The target is a putative acetyltransferase from Bermanella marisrubri.

Target sequence: MLFMDFQTRLLEESDVSQILTLQNLCFPEVEPESDISFINKIKQSPSTCWGVFKDGTLKAYLIAIPWRTGRPLSLDQIDVLCVNPNCLYLHDLAVLPEMRGTGAAQTLLKYFFKALLKKKFSRAALVAIQGSKPYWERQGFSVQASSNAINEKLASYGSEAFYMEYHCK

Starting binder sequence: MRRLLFRRVRRFPYRGESYRARVFIYLQDDILYVRLRIRSESGREVPEEVRFMAKLYAGSIARAVAAEQ

In silico complex, binder last:
């Protein structure tokens, strides 16, 4: 449960500088995604990107885009769009350590799953990195059988990564 | 089976120079791939500001092409 002073809203292009800052704080071991990549994703799917703010300061965010199952994105892949999406792809979920235990991630995921249903997709998909696989399993995601194409995309993450899907009930 | 769907050239004036951005949009398996090539018309290095503007432009073209599919 989030404190009353936090506000959750859709992200805008003007939020990207704060997104970059939060990315560096949350993922210091991962090559940072560019401002253009975030701008393009927000413009591509403005109704599926959310932030949690306190006093105008971004504390957590979730970036999602309509996409195709079985086609995970490479890290910092900005050169692609999907024309016939069949899933909602959870590209990024970042929560500042100070926000742990506040319900920020749960609030963002609630919005994500509501958007999944509103868009009438039967599946969600993501790539789990940095030991996050058990967290996503608890959220109902499961590792999918790999292919050569999937493995090539996973290799871009530089560490152990898993392509996972959620199937609507 | 990557198929070229769209090609556009746009020039960007910046600090007295002209830069040419070529955007190519390909379709394969329901994914649009965007390729962007930028060069100075005078052979100079392309400034980061021009790269940023050209990438924004390429993104807008890609979204417009996707909407027409």
């Amino acid at each position: 449960m989030l404190f009353m002073d936090f506000q959750t809203r859709l992200l805008e292009e003007s939020d990207v500088s704060q997104i970059l800052t939060l990315q560096n704080l949350c993922f210091p071991e991962v090559e940072p995604e560019s401002d253009i990549s975030f701008i393009n994703k927000i413009k591509q799917s403005p109704s599926t990107c959310w932030g949690v703010f306190k006093d105008g300061t971004l504390k957590a965010y979730l970036i999602a885009i309509p996409w195709r199952t079985g086609r995970p994105l490479s890290l910092d892949q900005i050169d692609v769009l999907c024309v016939n999406p069949n899933c909602l792809y959870l590209h990024d979920l970042a929560v500042l350590p100070e926000m742990r235990g506040t319900g920020a991630a749960q609030t963002l995921l609630k919005y994500f799953f509501k958007a999944l249903l509103k868009k009438k997709f039967s599946r969600a998909a993501l790539v789990a990195i940095q030991g996050s696989k058990p967290y996503w399993e608890r959220q109902g995601f499961s590792v999918q059988a790999s292919s050569n194409a999937i493995n090539e995309k996973l290799a871009s993450y530089g560490s152990e990564a898993f392509y996972m899907e959620y199937h609507c009930k | 089976m990557r198929r070229l769907l769209f090609r556009r050239v746009r020039r960007f004036p910046y600090r007295g120079e002209s830069y040419r951005a070529r955007v190519f949009i390909y379709l394969q398996d329901d994914i649009l791939y965007v390729r962007l090539r930028i060069r100075s018309e005078s052979g100079r290095e392309v400034p980061e500001e021009v790269r940023f503007m050209a990438k924004l432009y390429a993104g807008s073209i890609a979204r417009a092409v996707a909407a027409e599919q």

Every structure and every judgment of binding here comes from computation, with no experimental measurement behind it.

The first design puts phenylalanine in place of Gly59, in the binder's helix, and it comes out ahead in the prediction. Glycine only grazes the target's Asn40, whereas the ring rests against Ile36, Asn40 and Asp79. It probably fills space left empty between the two proteins. This design becomes the reference, the running best on which further replacements are made.

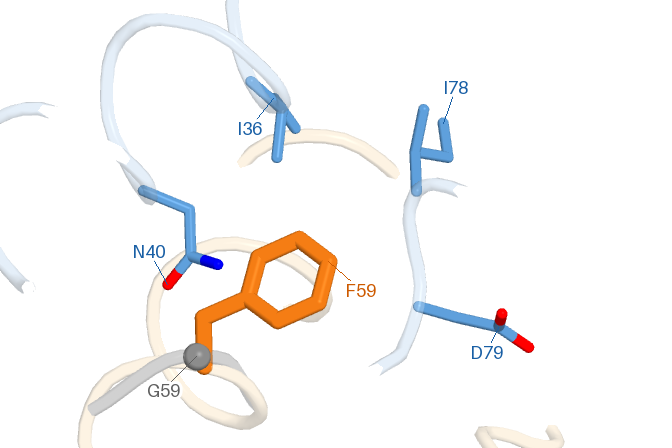
Phenylalanine (orange) in place of Gly59 (gray), with the target's Ile36, Asn40, Ile78 and Asp79 in blue. Here and below, any dashes link polar atoms that lie close in one sampled model; some don't hold up in repeat predictions, and the text doesn't count them.

Aspartate in place of Arg63, a turn further along the helix, is expected to hurt badly. The arginine hydrogen-bonds to the target's Asn40 and lies against Lys43, despite their like charges. An acid might seem a natural partner for that lysine, but the complex can no longer be modelled reliably. Aspartate may be too short and polar to replace arginine's packing.

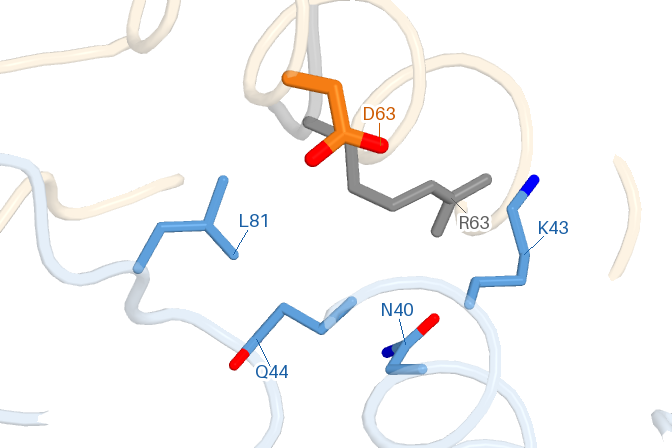
Aspartate in place of Arg63, with the target's Asn40, Lys43, Gln44 and Leu81.

With glutamate in place of Phe6, the prediction is essentially unchanged. Neither residue, on the binder's first strand, keeps any lasting contact with the target, which may be why so different a side chain matters so little. The reference keeps Phe6.

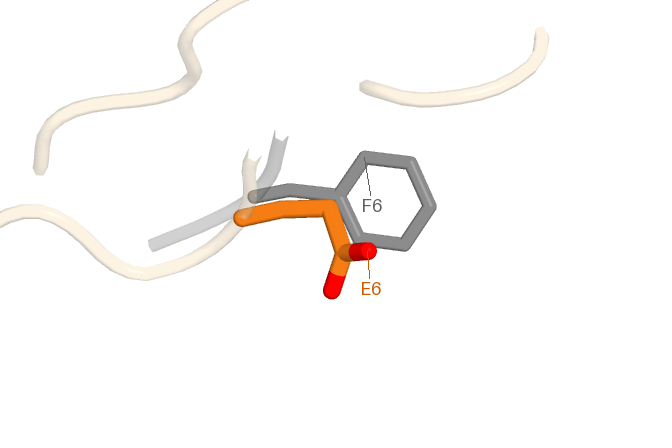
Glutamate in place of Phe6, with no target residue near enough to draw.

Tyrosine in place of Asp30, together with tryptophan in place of Arg63, underperforms in silico. In the reference, the loop residue Asp30 forms a salt bridge with the target's Arg68, a hydrogen bond to Asn84 and a backbone hydrogen bond with Val83. The aromatic pair gives up charged side chains at both sites, and the binder's placement becomes uncertain. The blame cannot be divided between them.

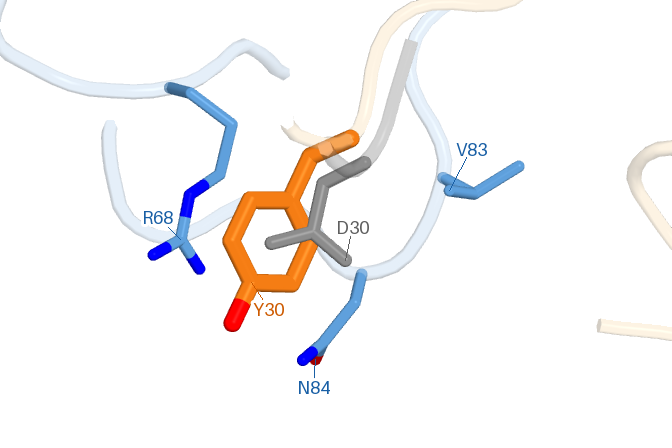
Tyrosine in place of Asp30, with the target's Arg68, Val83 and Asn84.

Isoleucine in place of Asp30, on its own, ranks lower too, again without a dependable model of the complex. A hydrocarbon side chain can neither pair with the target's Arg68 nor hydrogen-bond to Asn84. I infer that this polar corner suits a small acid, so Asp30 stays.

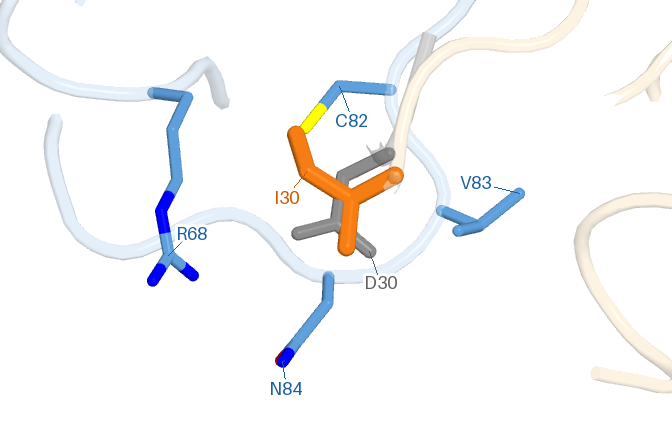
Isoleucine in place of Asp30, with the target's Arg68, Cys82, Val83 and Asn84.

For glutamate in place of both Arg51 and Ala64, the predicted effect is positive. Neither helix position touches the target consistently, before or after, and the binder's Phe52 actually loses its packing on the target's Ile36, so the contacts do not explain the gain. Lowering the binder's considerable positive charge is one possible cause. Both glutamates enter the reference, with neither credited individually.

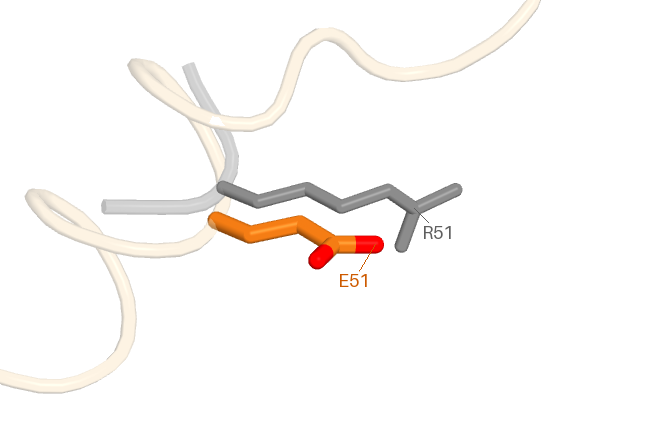
Glutamate in place of Arg51, with no target residue close enough to show.

Lysine in place of Arg3, combined with isoleucine in place of Leu32, comes out behind in the prediction. Position 3 has no stable contact either way. On the binder's third strand, isoleucine keeps leucine's backbone hydrogen bond with the target's Leu81 and its packing on Val83, and adds packing on Leu81. Nothing there accounts for the decline, and both replacements are dropped.

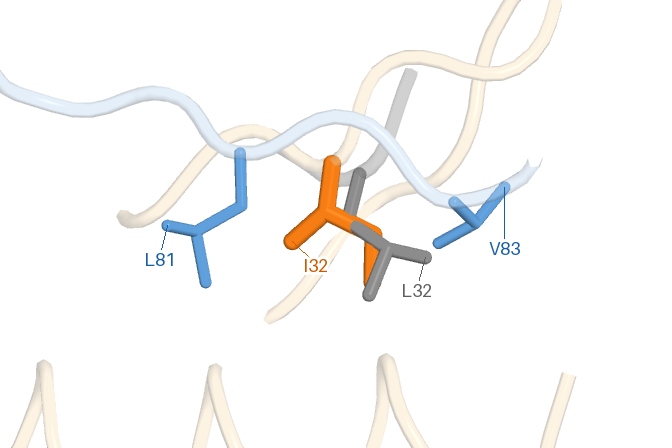
Isoleucine in place of Leu32, with the target's Leu81 and Val83.

Isoleucine in place of Val34, on the same strand, ranks about level with the reference. Both residues pack against the target's Asp79 and share a backbone hydrogen bond with it. Elsewhere, the binder's Lys55, Leu56 and Phe59 pick up the target's Ile78, Ile39 and Gln44, respectively, while Asp30 stops packing on Arg68. These shifts bring no net predicted benefit, and valine stays.

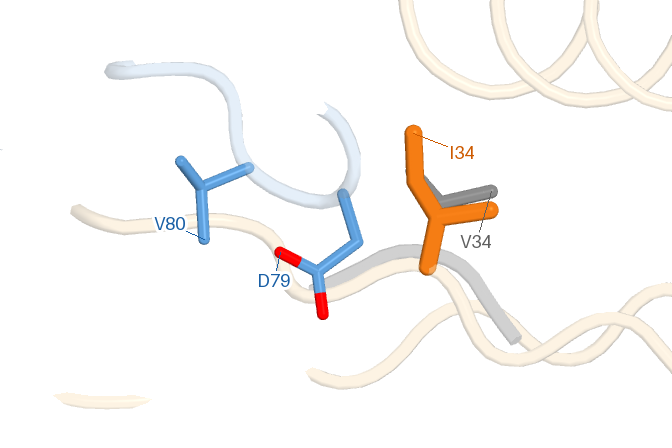
Isoleucine in place of Val34, with the target's Asp79 and Val80.

The predicted effect of lysine in place of Arg63 is negative. In the current reference, arginine packs against the target's Lys43 and Leu81. Lysine makes a hydrogen bond to the backbone of Lys43 but loses that packing, while still carrying a positive charge. It seems a poor trade, and it is not kept.

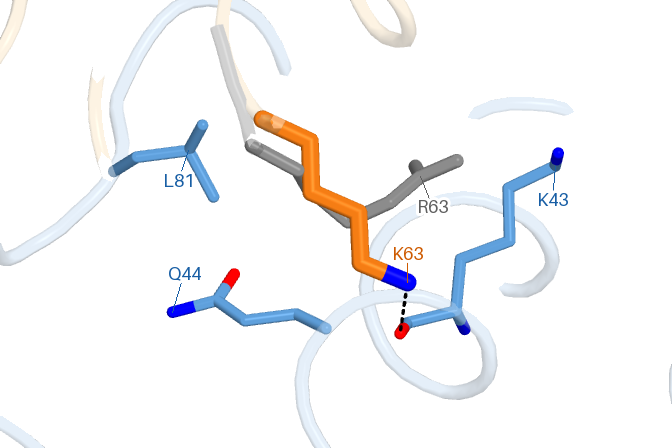
Lysine in place of Arg63, with the target's Lys43, Gln44 and Leu81.

Threonine in place of Ala66, near the end of the helix, also ranks lower. Alanine lightly brushes the target's Leu81 and Val83, and threonine just as lightly brushes Cys82 and Val83. A side chain branched at the beta carbon is less comfortable in a helix, and here it may pay that cost without gaining any real contact.

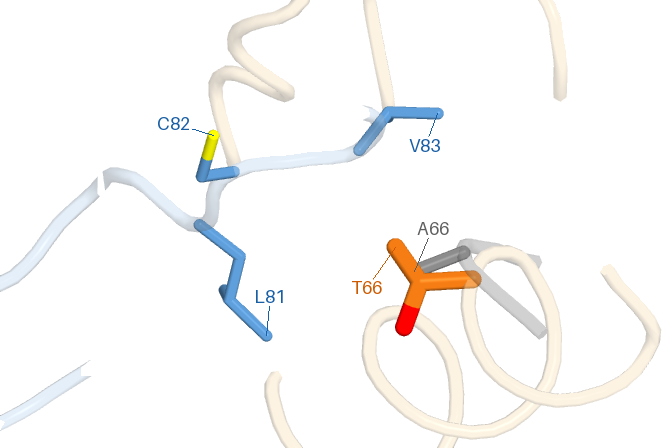
Threonine in place of Ala66, with the target's Leu81, Cys82 and Val83.

Valine in place of Ala62 underperforms by a wide margin in silico. The alanine sits just within reach of the target's Leu81, and with valine the prediction finds no convincing arrangement of the two proteins. A light contact need not mean spare room: the extra methyl groups may crowd the interface or unsettle the helix. Ala62 is retained.

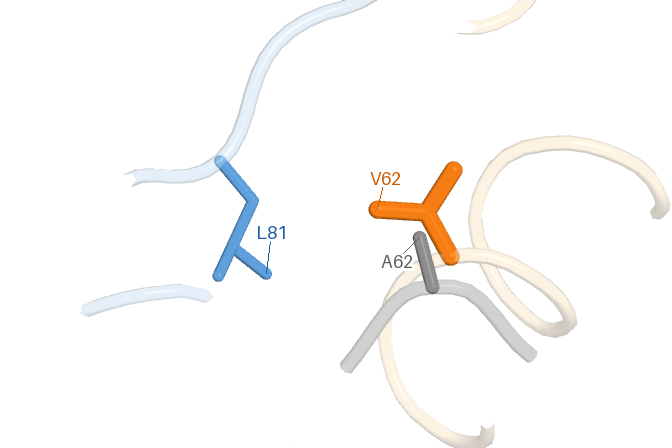
Valine in place of Ala62, beside the target's Leu81.

Methionine in place of Arg63 is expected to help. It preserves the packing on the target's Lys43 and Leu81 while removing the positive charge beside Lys43. The binder's Lys55 now also reaches the target's Ile78, Phe59 reaches Gln44, and Ala66 settles against Leu81. Taken with the aspartate and lysine results, this suggests that the site prefers a long, flexible, uncharged side chain. Met63 joins the reference.

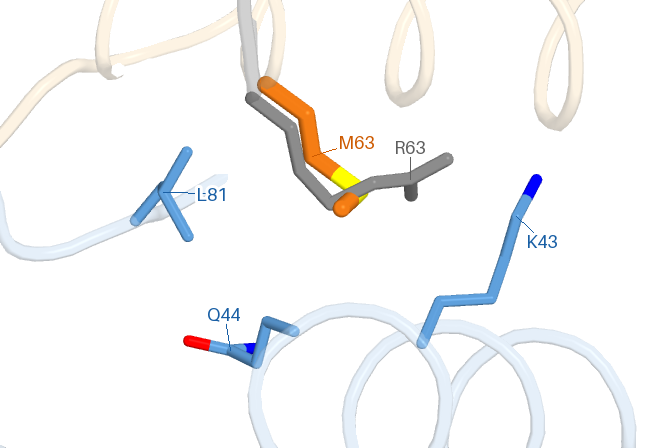
Methionine in place of Arg63, with the target's Lys43, Gln44 and Leu81.

With asparagine in place of Lys55, the design falls far behind in the prediction. This helix lysine lies against the target's Ile36 and Ile78, presumably using the hydrocarbon stretch of its side chain. Asparagine is shorter, polar and less suited to a helix, any of which could explain why the binder has no reliable placement.

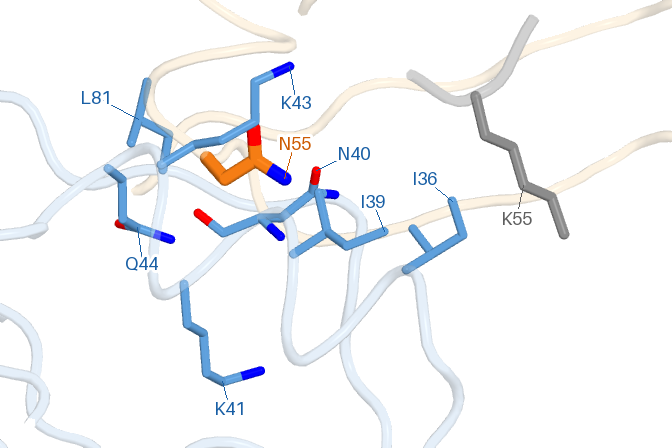
Asparagine in place of Lys55, overlaid on the earlier design's pose, with target residues including Ile36, Ile39, Asn40 and Lys43.

Isoleucine in place of Val34, now with Met63 present, outperforms the reference in silico. Its contacts are the same as valine's, the backbone hydrogen bond and packing with the target's Asp79, so they do not explain the improvement. Since this replacement was neutral alongside Arg63, its benefit may depend on the background or reflect variation between predictions. Ile34 is carried forward.

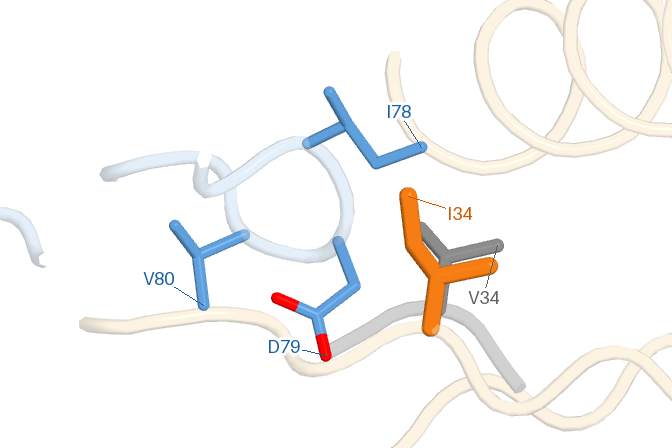
Isoleucine in place of Val34, with the target's Ile78, Asp79 and Val80.

Lysine in place of Ala66 makes no appreciable difference to the prediction. Alanine packs only on the target's Leu81, whereas lysine extends to Cys82 and Val83 as well and hydrogen-bonds to the Cys82 backbone. Elsewhere, the target's Arg71 trades a hydrogen bond with the binder's Tyr33 for a salt bridge with the binder's Asp29. The position evidently has room for a flexible chain, but the reference keeps alanine.

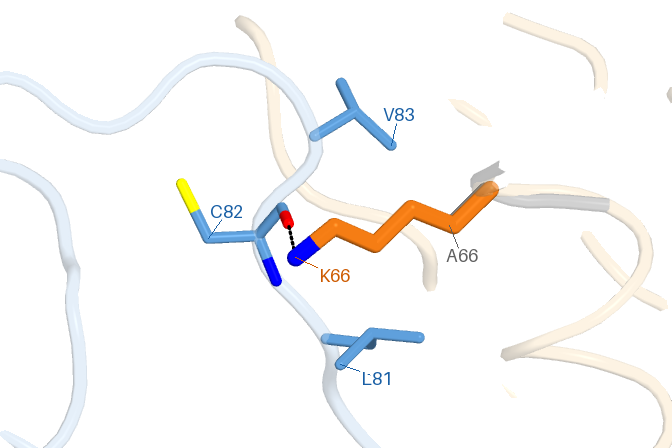
Lysine in place of Ala66, with the target's Leu81, Cys82 and Val83.

Asparagine in place of Lys55, tried on the reference that contains Ile34, ranks far lower. The lysine again packs on the target's Ile36 and Ile78, and without it the complex is again poorly defined. The repetition strengthens the case that this packing matters.

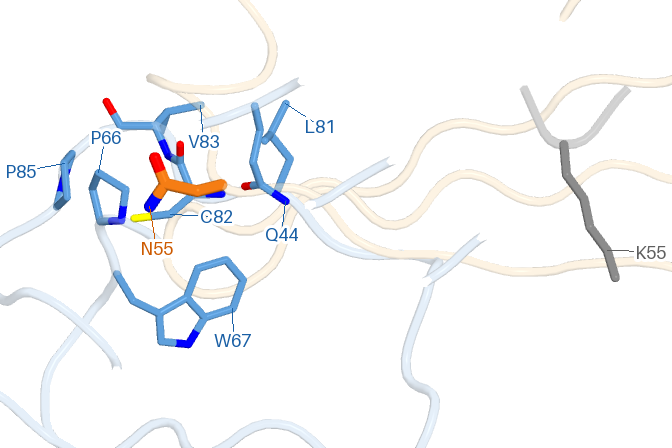
Asparagine in place of Lys55, superimposed on the earlier design's pose, with target residues including Gln44, Trp67, Leu81 and Val83.

Leucine in place of Phe52, along with asparagine in place of Lys55, has a strongly negative predicted effect. The Phe52 ring covers the target's Asp35, Ile36 and Ile39, next to the lysine's patch on Ile36 and Ile78. No trustworthy complex emerges with the shorter pair. Because asparagine alone already causes a large drop, this design says little about leucine.

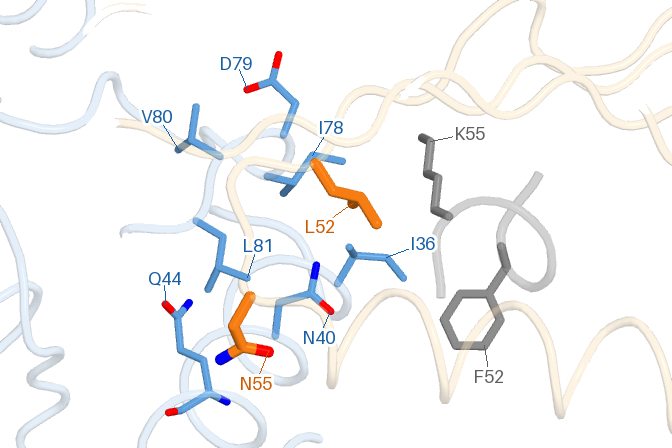
Leucine in place of Phe52 and asparagine in place of Lys55, laid onto the earlier design's pose, with target residues including Ile36, Asn40, Ile78 and Leu81.

The best design overall carries Ile34, Glu51, Phe59, Met63 and Glu64. It ranks far above the starting binder in the prediction, and its interface is modelled with confidence.

Final binder sequence: MRRLLFRRVRRFPYRGESYRARVFIYLQDDILYIRLRIRSESGREVPEEVEFMAKLYAFSIAMEVAAEQ

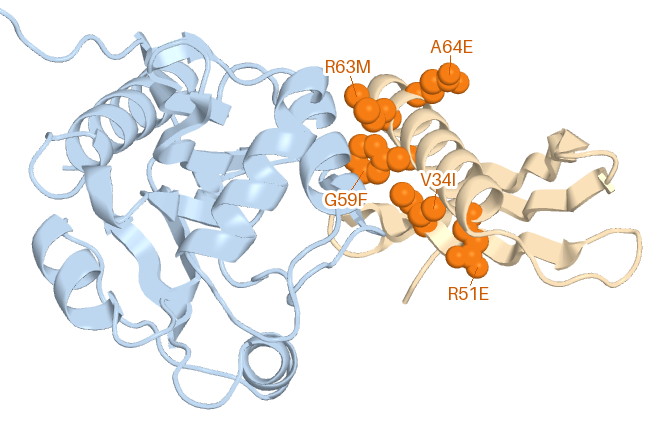
The whole final complex, with the target in pale blue, the binder in pale orange and the side chains that differ from the start as orange spheres.

For this target, the predictions favor a binder that pairs a strand with the segment from Asp79 to Val83 and lays a helix alongside it. Binder positions 30, 32 and 34 make the backbone hydrogen bonds, to the target's Val83, Leu81 and Asp79. Position 30 does best as aspartate, facing the target's Arg68, with leucine retained at 32 and isoleucine or valine at 34. The binder's Ile31 and Tyr33, never varied, pack on the target's Val80, with Ile31 also covering Trp67 and Cys82 and Tyr33 hydrogen-bonding to Arg71.

Along the helix, the predictions favor side chains with ample nonpolar surface. Phe52, Lys55 and Leu56 gather around the target's Ile36. A ring at 59 ends up against the target's Asn40, Gln44 and Leu81, and methionine at 63 lies on Lys43 and Leu81. Alanine suits 62 and suffices at 66, and the glutamates at 51 and 64 are favored as a pair, without direct contact. The choices to avoid, on these predictions, are a hydrophobic residue at 30, asparagine at 55, charge at 63, and beta-branched residues at 62 and 66.